# Nanobody variants against lactoylglutathione lyase

This site on lactoylglutathione lyase posed a mixed chemical problem. Its strands and loops presented aromatic side chains alongside polar groups and charges, so a binder had to cover hydrophobic surface while compensating the polar atoms it took out of water.

Target sequence: MVLDHIGFNVSDFPASKAFYLQALAPLGIVVAAEGDGWVMFGRPGKPQFWIGSFGGVPGPIHIAFAADNREKVRQFHEAALAAGGKDNGPPGLREHYHPNYYGAFVIGPDGHNIEAVCHAPPA

Starting nanobody (VHH) sequence: QLQLVESGGGLVQAGGSLRLSCTASGSANLLGWFRQGPGKEREFVAVIEVAKGKTYYVDSVKGRFTISRDNAKNTLYLQMNSLKSEDTAVYYCAAFVVRGGFLESYWGKGTRVTVSS

Co-folded model of the target and the binder:
């Protein structure tokens, strides 16, 4: 994995934490560390995605999380919508990117475009 | 540019104590300690919020480790008591600064702690 970590401030920390906790759970992403007004998500023992409430909020960004298979992409999309996200691209192939690019997109808190993507062919 | 220099690592018997120090030039939102044991990924140990002084610990060190900061010396400490062999690791000082809404992280080179049985 090329990225070691990424982090940013959010405008509504309780809402953002609740969204990411629910949306990212199907991908096996859990809380690795947390405190008042900040949380680090990642795989157990390794924080890689941080949000906090320490000041200014960035403009909308796009983040794609890796999914192990296409079912995990579908589960992400369901969980993110249930967490209050807005649909921005249902689970499906984006063949003009790559033959096995299977992705789903949801607009989350602060307008961020959150994606789960799988590159593996179907089992 | 934030610079972090750890010290205080060494060999200690189980049940013993050790204090790690980290000098940090510059300001940060969070300061903390992470560790990497043999054959393991780097893991969270403790964090202190610079503005409020509130502290947070991984469950396995609660009650045994204390993170603290001397604001006048810009020095972060980790007091480690009741050490166990599982605490053997390279300990890294870390600083987290939010700039332009994004997290920047700064890391020391680490100090080695070995707990013998």
């Amino acid at each position: 994995m090329v990225l070691d970590h990424i982090g940013f401030n959010v405008s509504d920390f309780p809402a953002s934490k609740a969204f990411y906790l629910q949306a990212l759970a199907p991908l096996g992403i859990v809380v690795a560390a947390e405190g008042d007004g900040w949380v680090m998500f990642g795989r157990p023992g390794k924080p890689q995605f941080w949000i906090g409430s320490f000041g200014g909020v960035p403009g909308p960004i796009h983040i794609a999380f890796a999914a192990d298979n296409r079912e995990k992409v579908r589960q992400f999309h369901e969980a993110a919508l249930a967490a209050g996200g807005k649909d921005n691209g249902p689970p499906g192939l984006r063949e003009h990117y790559h033959p096995n690019y299977y992705g789903a997109f949801v607009i989350g808190p602060d307008g961020h475009n959150i994606e789960a993507v799988c590159h593996a062919p179907p089992a | 540019q934030l610079q972090l220099v750890e010290s205080g690592g060494g060999l200690v018997q189980a049940g013993g104590s050790l204090r790690l120090s980290c000098t940090a030039s510059g300001s940060a939102n969070l300061l903390g300690w992470f560790r990497q044991g043999p054959g393991k990924e780097r893991e969270f140990v403790a964090v202190i919020e610079v503005a409020k002084g509130k502290t947070y610990y991984v469950d396995s060190v609660k009650g045994r480790f204390t993170i603290s900061r001397d604001n006048a010396k810009n020095t972060l400490y980790l007091q480690m008591n009741s050490l166990k062999s599982e605490d053997t690791a390279v300990y890294y000082c870390a600083a987290f600064v939010v700039r332009g809404g994004f997290l920047e992280s700064y890391w020391g080179k680490g100090t080695r702690v070995t707990v013998s049985s």

All structures and binding outcomes here were predicted by computer, and none was measured. Each round tested one edit on the template, meaning the best design up to that point. Residues are numbered sequentially along each chain, without an antibody numbering scheme.

## 1. Glutamate 49 to aspartate

The binder's Glu49 started out hydrogen-bonded to target Trp38. Shortening it was expected to enhance affinity, and Asp49 entered the template. The aspartate only grazed target Asp36 and Phe54, so its contacts did not explain the gain.

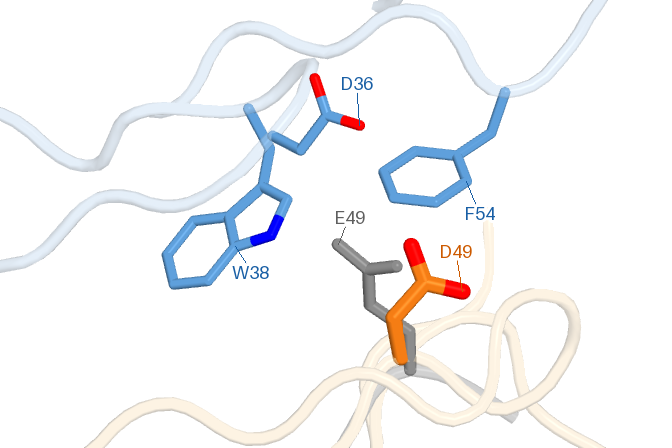
Glutamate 49 (gray) to aspartate (orange), with target Asp36, Trp38 and Phe54 in blue. These views use one predicted model apiece and draw its polar contacts as dashes; the text counts only contacts that most of the models share.

## 2. Leucine 30 to valine

Binder Leu30 rested against target Trp38 and Phe54. With valine, computed binding went down sharply. No reliable pose emerged, but a shorter, beta-branched side chain may have been unable to reach both rings.

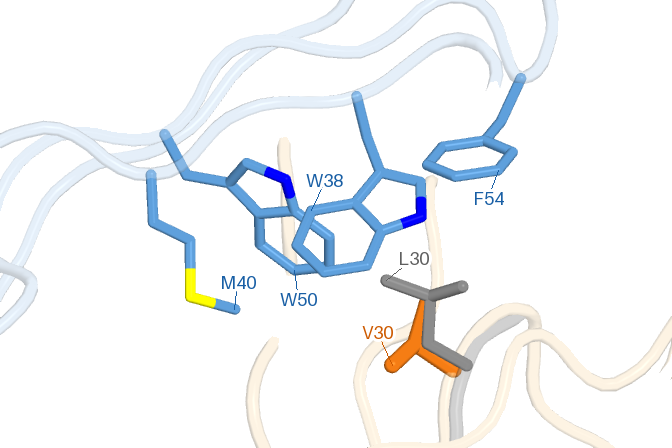
Leucine 30 to valine, near target Trp38, Met40, Trp50 and Phe54.

## 3. Valine 98 to leucine

In the template, Val98 touched target Asn9, Trp50 and Phe54. Leucine was expected to reduce affinity. It kept Asn9 and Phe54 but lost Trp50, and a salt bridge from binder Lys54 to target Asp36 disappeared. The extra bulk probably fitted poorly.

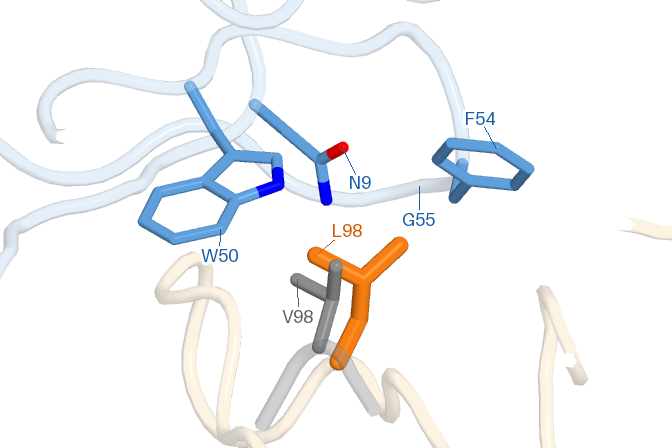
Valine 98 to leucine, beside target Asn9, Trp50 and Phe54.

## 4. Tyrosine 56 to histidine

The binder's Tyr56 lay against target Gly35 and Trp38 and hydrogen-bonded to the backbone of Asp36. Computed binding went down with histidine, which contacted only target Ala33. Its smaller ring apparently could not reproduce tyrosine's combination of packing and polar reach.

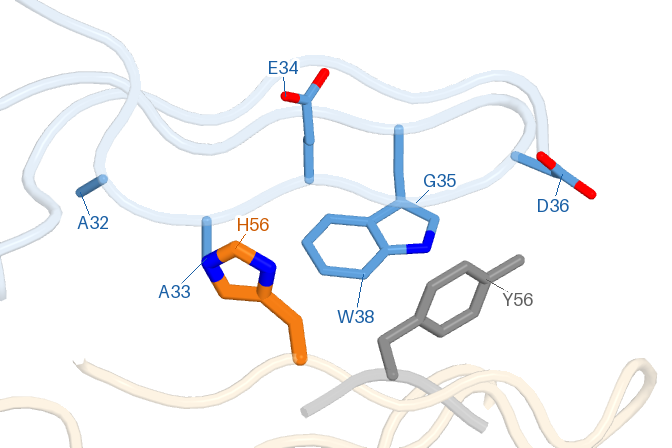
Tyrosine 56 to histidine, with target Ala33, Gly35, Asp36 and Trp38.

## 5. Lysine 52 to tyrosine

A salt bridge joined binder Lys52 to target Asp36. Tyrosine was expected to reduce affinity greatly, and the complex could not be modelled with confidence. Replacing a flexible cation with a bulky neutral ring plausibly removed an electrostatic anchor.

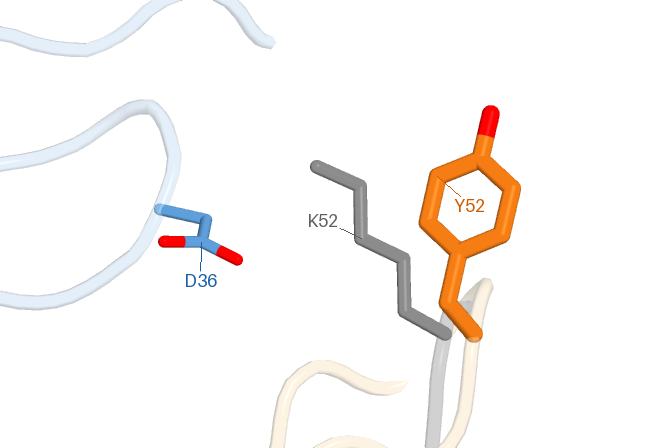
Lysine 52 to tyrosine, alongside target Asp36.

## 6. Aspartate 49 to serine

Binder Asp49 made only glancing contact with target Asp36 and Phe54. Serine sent computed binding down, and aspartate stayed. The new residue had no consistent target partner. A short acidic side chain seemed preferred, though the contacts did not show why.

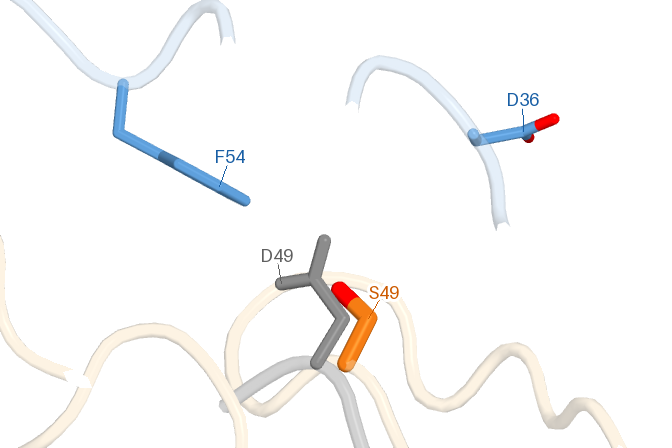
Aspartate 49 to serine, near target Asp36 and Phe54.

## 7. Phenylalanine 102 to glutamine

Phe102, in the binder's third hypervariable loop, nestled against target Phe8, Pro58 and Ile61. Computed binding dropped steeply with glutamine, leaving no trustworthy pose. A polar amide was probably a poor match for this hydrophobic patch.

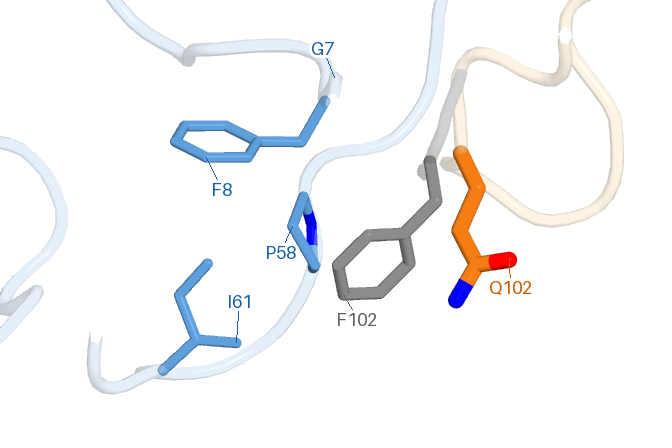
Phenylalanine 102 to glutamine, with target Phe8, Pro58 and Ile61.

## 8. Serine 105 to alanine

Binder Ser105 touched target His5 and hydrogen-bonded to it. On removal of the hydroxyl, computed binding went up, and Ala105 was carried forward. Alanine leaned on target Trp50 instead. Binder Leu103 gained contact with target Phe8 and a hydrogen bond from its backbone to Trp50, while binder Glu41 formed a salt bridge with target Lys46. A small nonpolar group may have let the loop settle better against the tryptophan.

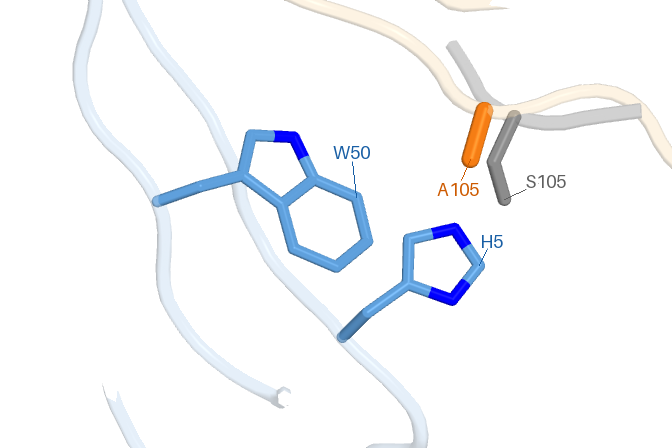
Serine 105 to alanine, with target His5 and Trp50.

## 9. Glycine 101 to valine

The binder's Gly101 shared a backbone-to-backbone hydrogen bond with target Asn9. Valine was expected to reduce affinity. It kept that bond and reached target Gly56, Val57 and Pro58, but binder Phe102 lost target Phe8 and Pro58, and binder Leu103 lost target Gly7. The added side chain seemed to displace its neighbours.

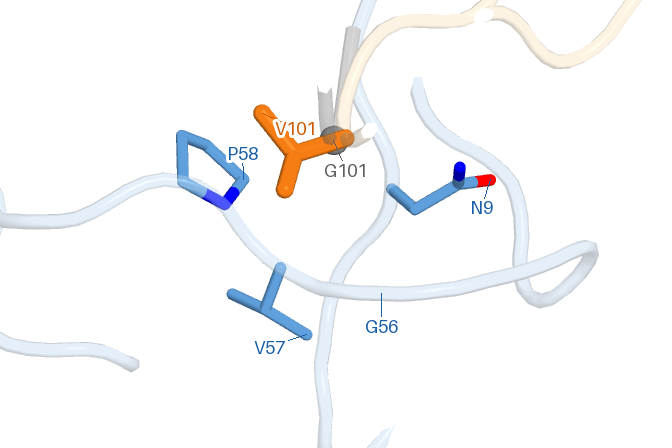
Glycine 101 to valine, beside target Asn9, Gly56, Val57 and Pro58.

## 10. Glycine 101 to threonine

Binder Gly101, paired with the backbone of target Asn9, was next given a polar, branched side chain. Computed binding fell. Threonine made the same contacts as valine plus another hydrogen bond involving Asn9, yet binder Leu103 came away from target Gly7 and Phe8. The extra bond apparently did not repay that loss.

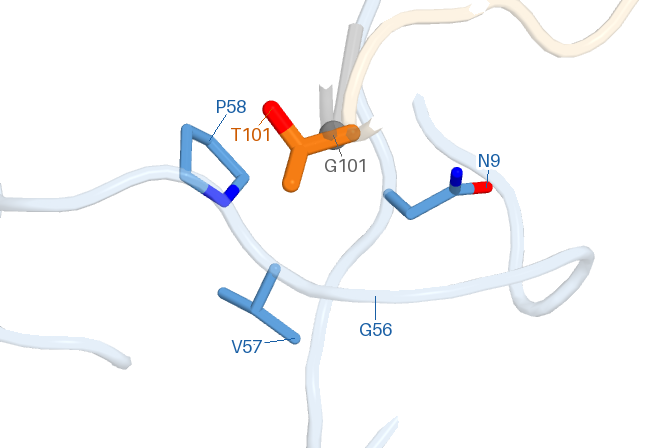
Glycine 101 to threonine, near target Asn9, Gly56, Val57 and Pro58.

## 11. Leucine 103 to histidine

Binder Leu103 contacted target Gly7, Phe8, Trp50 and Phe54, while its backbone hydrogen-bonded to Gly7 and Trp50. The edit was expected to reduce affinity. Histidine retained the packing and the Gly7 bond, added target Ile51, and hydrogen-bonded to target Asn9 and Trp50. Contacts alone did not explain the decline, though burying a polar ring may have cost more than its bonds returned.

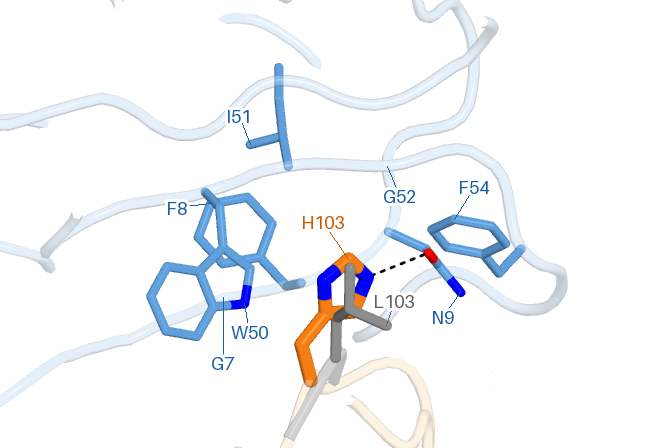
Leucine 103 to histidine, among target Gly7, Phe8, Asn9, Trp50, Ile51 and Phe54.

## 12. Lysine 52 to arginine

This round changed the cation at binder position 52, the salt-bridge partner of target Asp36. Computed binding went down. Arginine scarcely met Asp36, and the bridge between binder Glu41 and target Lys46 was lost. Side-chain geometry thus appeared to matter along with charge.

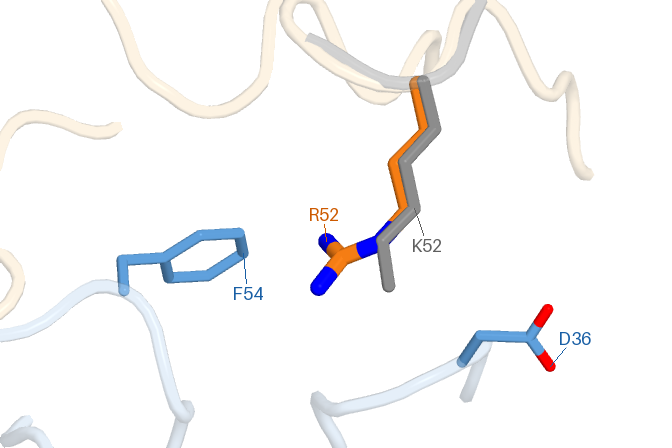
Lysine 52 to arginine, with target Asp36 and Phe54.

## 13. Phenylalanine 102 to threonine

The ring of binder Phe102 covered target Phe8, Pro58 and Ile61. A large reduction in affinity was expected with threonine. It merely brushed target Gly7, Phe8, Asn9 and Gly56, and a new backbone hydrogen bond between binder Gly101 and target Gly56 did not compensate. As with glutamine, the likely cause was lost hydrophobic surface.

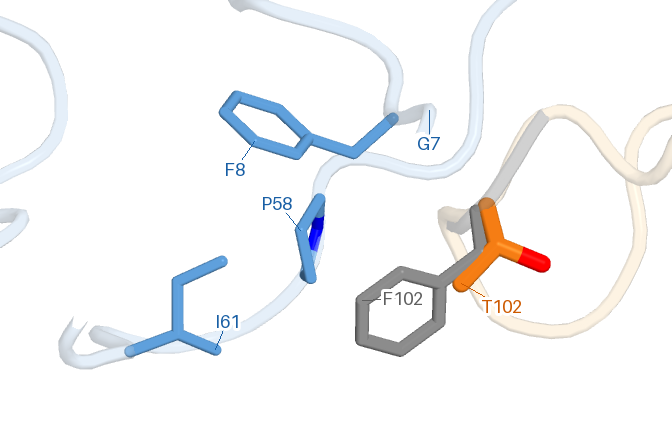
Phenylalanine 102 to threonine, near target Gly7, Phe8, Pro58 and Ile61.

## 14. Glycine 101 to asparagine

The template's Gly101 still met target Asn9 through backbone alone. With asparagine, computed binding declined. The Asn9 bond survived, and the side chain touched target Gly56, Val57 and Pro58, hydrogen-bonding to the Val57 backbone. Binder Leu103 again lost target Gly7 and Phe8, suggesting that side chains of varied chemistry all crowded this spot.

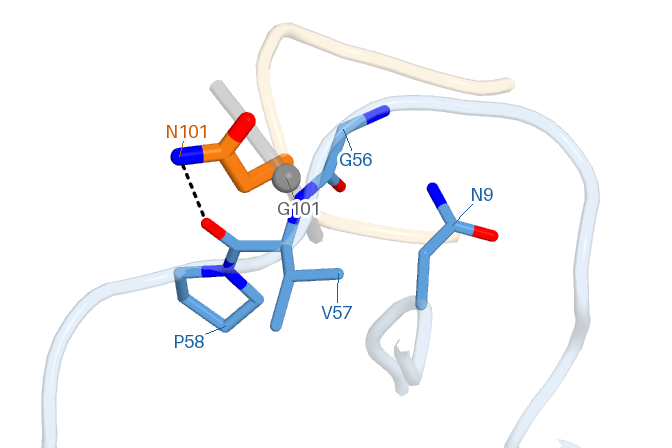
Glycine 101 to asparagine, with target Asn9, Gly56, Val57 and Pro58.

## 15. Tyrosine 56 to serine

Binder Tyr56 engaged target Gly35, Trp38 and the Asp36 backbone. Serine was expected to reduce affinity markedly. It only skimmed target Glu34, Gly35 and Asp36. Binder Lys54 gained contact with that aspartate, but binder Leu103 lost its hydrogen bond to target Trp50. A hydroxyl without the ring presumably lacked both reach and packing surface.

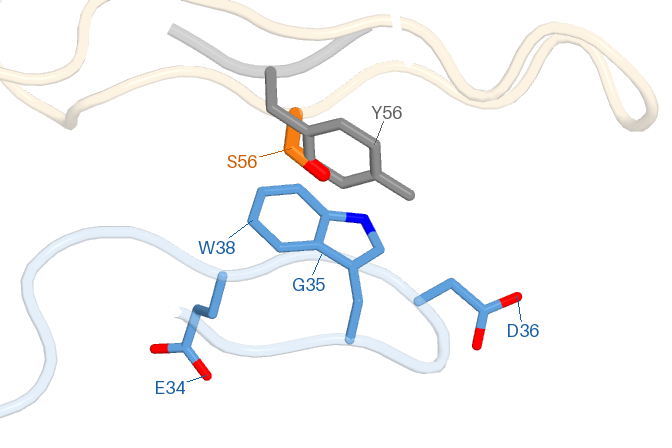
Tyrosine 56 to serine, beside target Glu34, Gly35, Asp36 and Trp38.

## 16. Valine 98 to serine

In this template, Val98 touched only target Phe54. Computed binding rose with serine, and the edit was kept. Ser98 held that contact and hydrogen-bonded to target Asn9, while binder Leu103 gained packing against target Asn9 and Ile51. A small polar residue probably satisfied the amide while leaving room for the leucine.

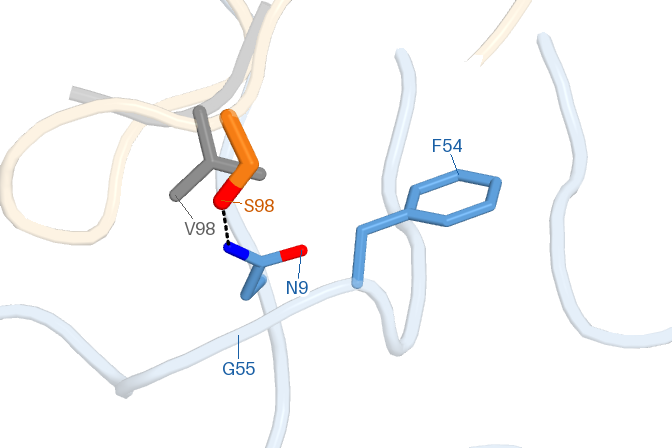
Valine 98 to serine, near target Asn9, Phe54 and Gly55.

## The resulting design and the target's preferences

The best design combined glutamate 49 to aspartate, serine 105 to alanine and valine 98 to serine. Its computed binding was far above that of the start, although its modelled interface carried only moderate confidence.

Final sequence: QLQLVESGGGLVQAGGSLRLSCTASGSANLLGWFRQGPGKEREFVAVIDVAKGKTYYVDSVKGRFTISRDNAKNTLYLQMNSLKSEDTAVYYCAAFVSRGGFLEAYWGKGTRVTVSS

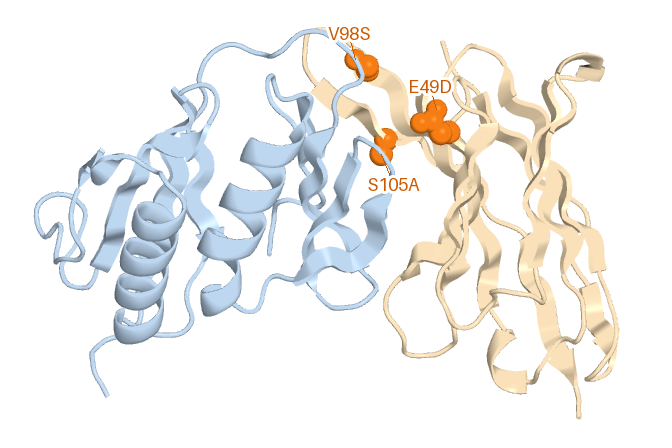
The whole final complex, with the target pale blue, the binder pale orange and side chains that differ from the start as orange spheres.

The predictions favored a binder loop whose backbone paired with target Gly7 and Asn9. In that loop they preferred glycine at 101, phenylalanine at 102 against target Phe8 and Pro58, and leucine at 103 against target Trp50 and Phe54. Small residues suited its flanks, with polar serine at 98 and nonpolar alanine at 105.

Elsewhere on the binder, they favored Leu30 and Tyr56 against target Trp38, Lys52 opposite target Asp36, and a short acid at 49. They argued against adding bulk at 98 or 101, shrinking 30 or 56, making 102 or 103 polar, and exchanging Lys52 even for arginine.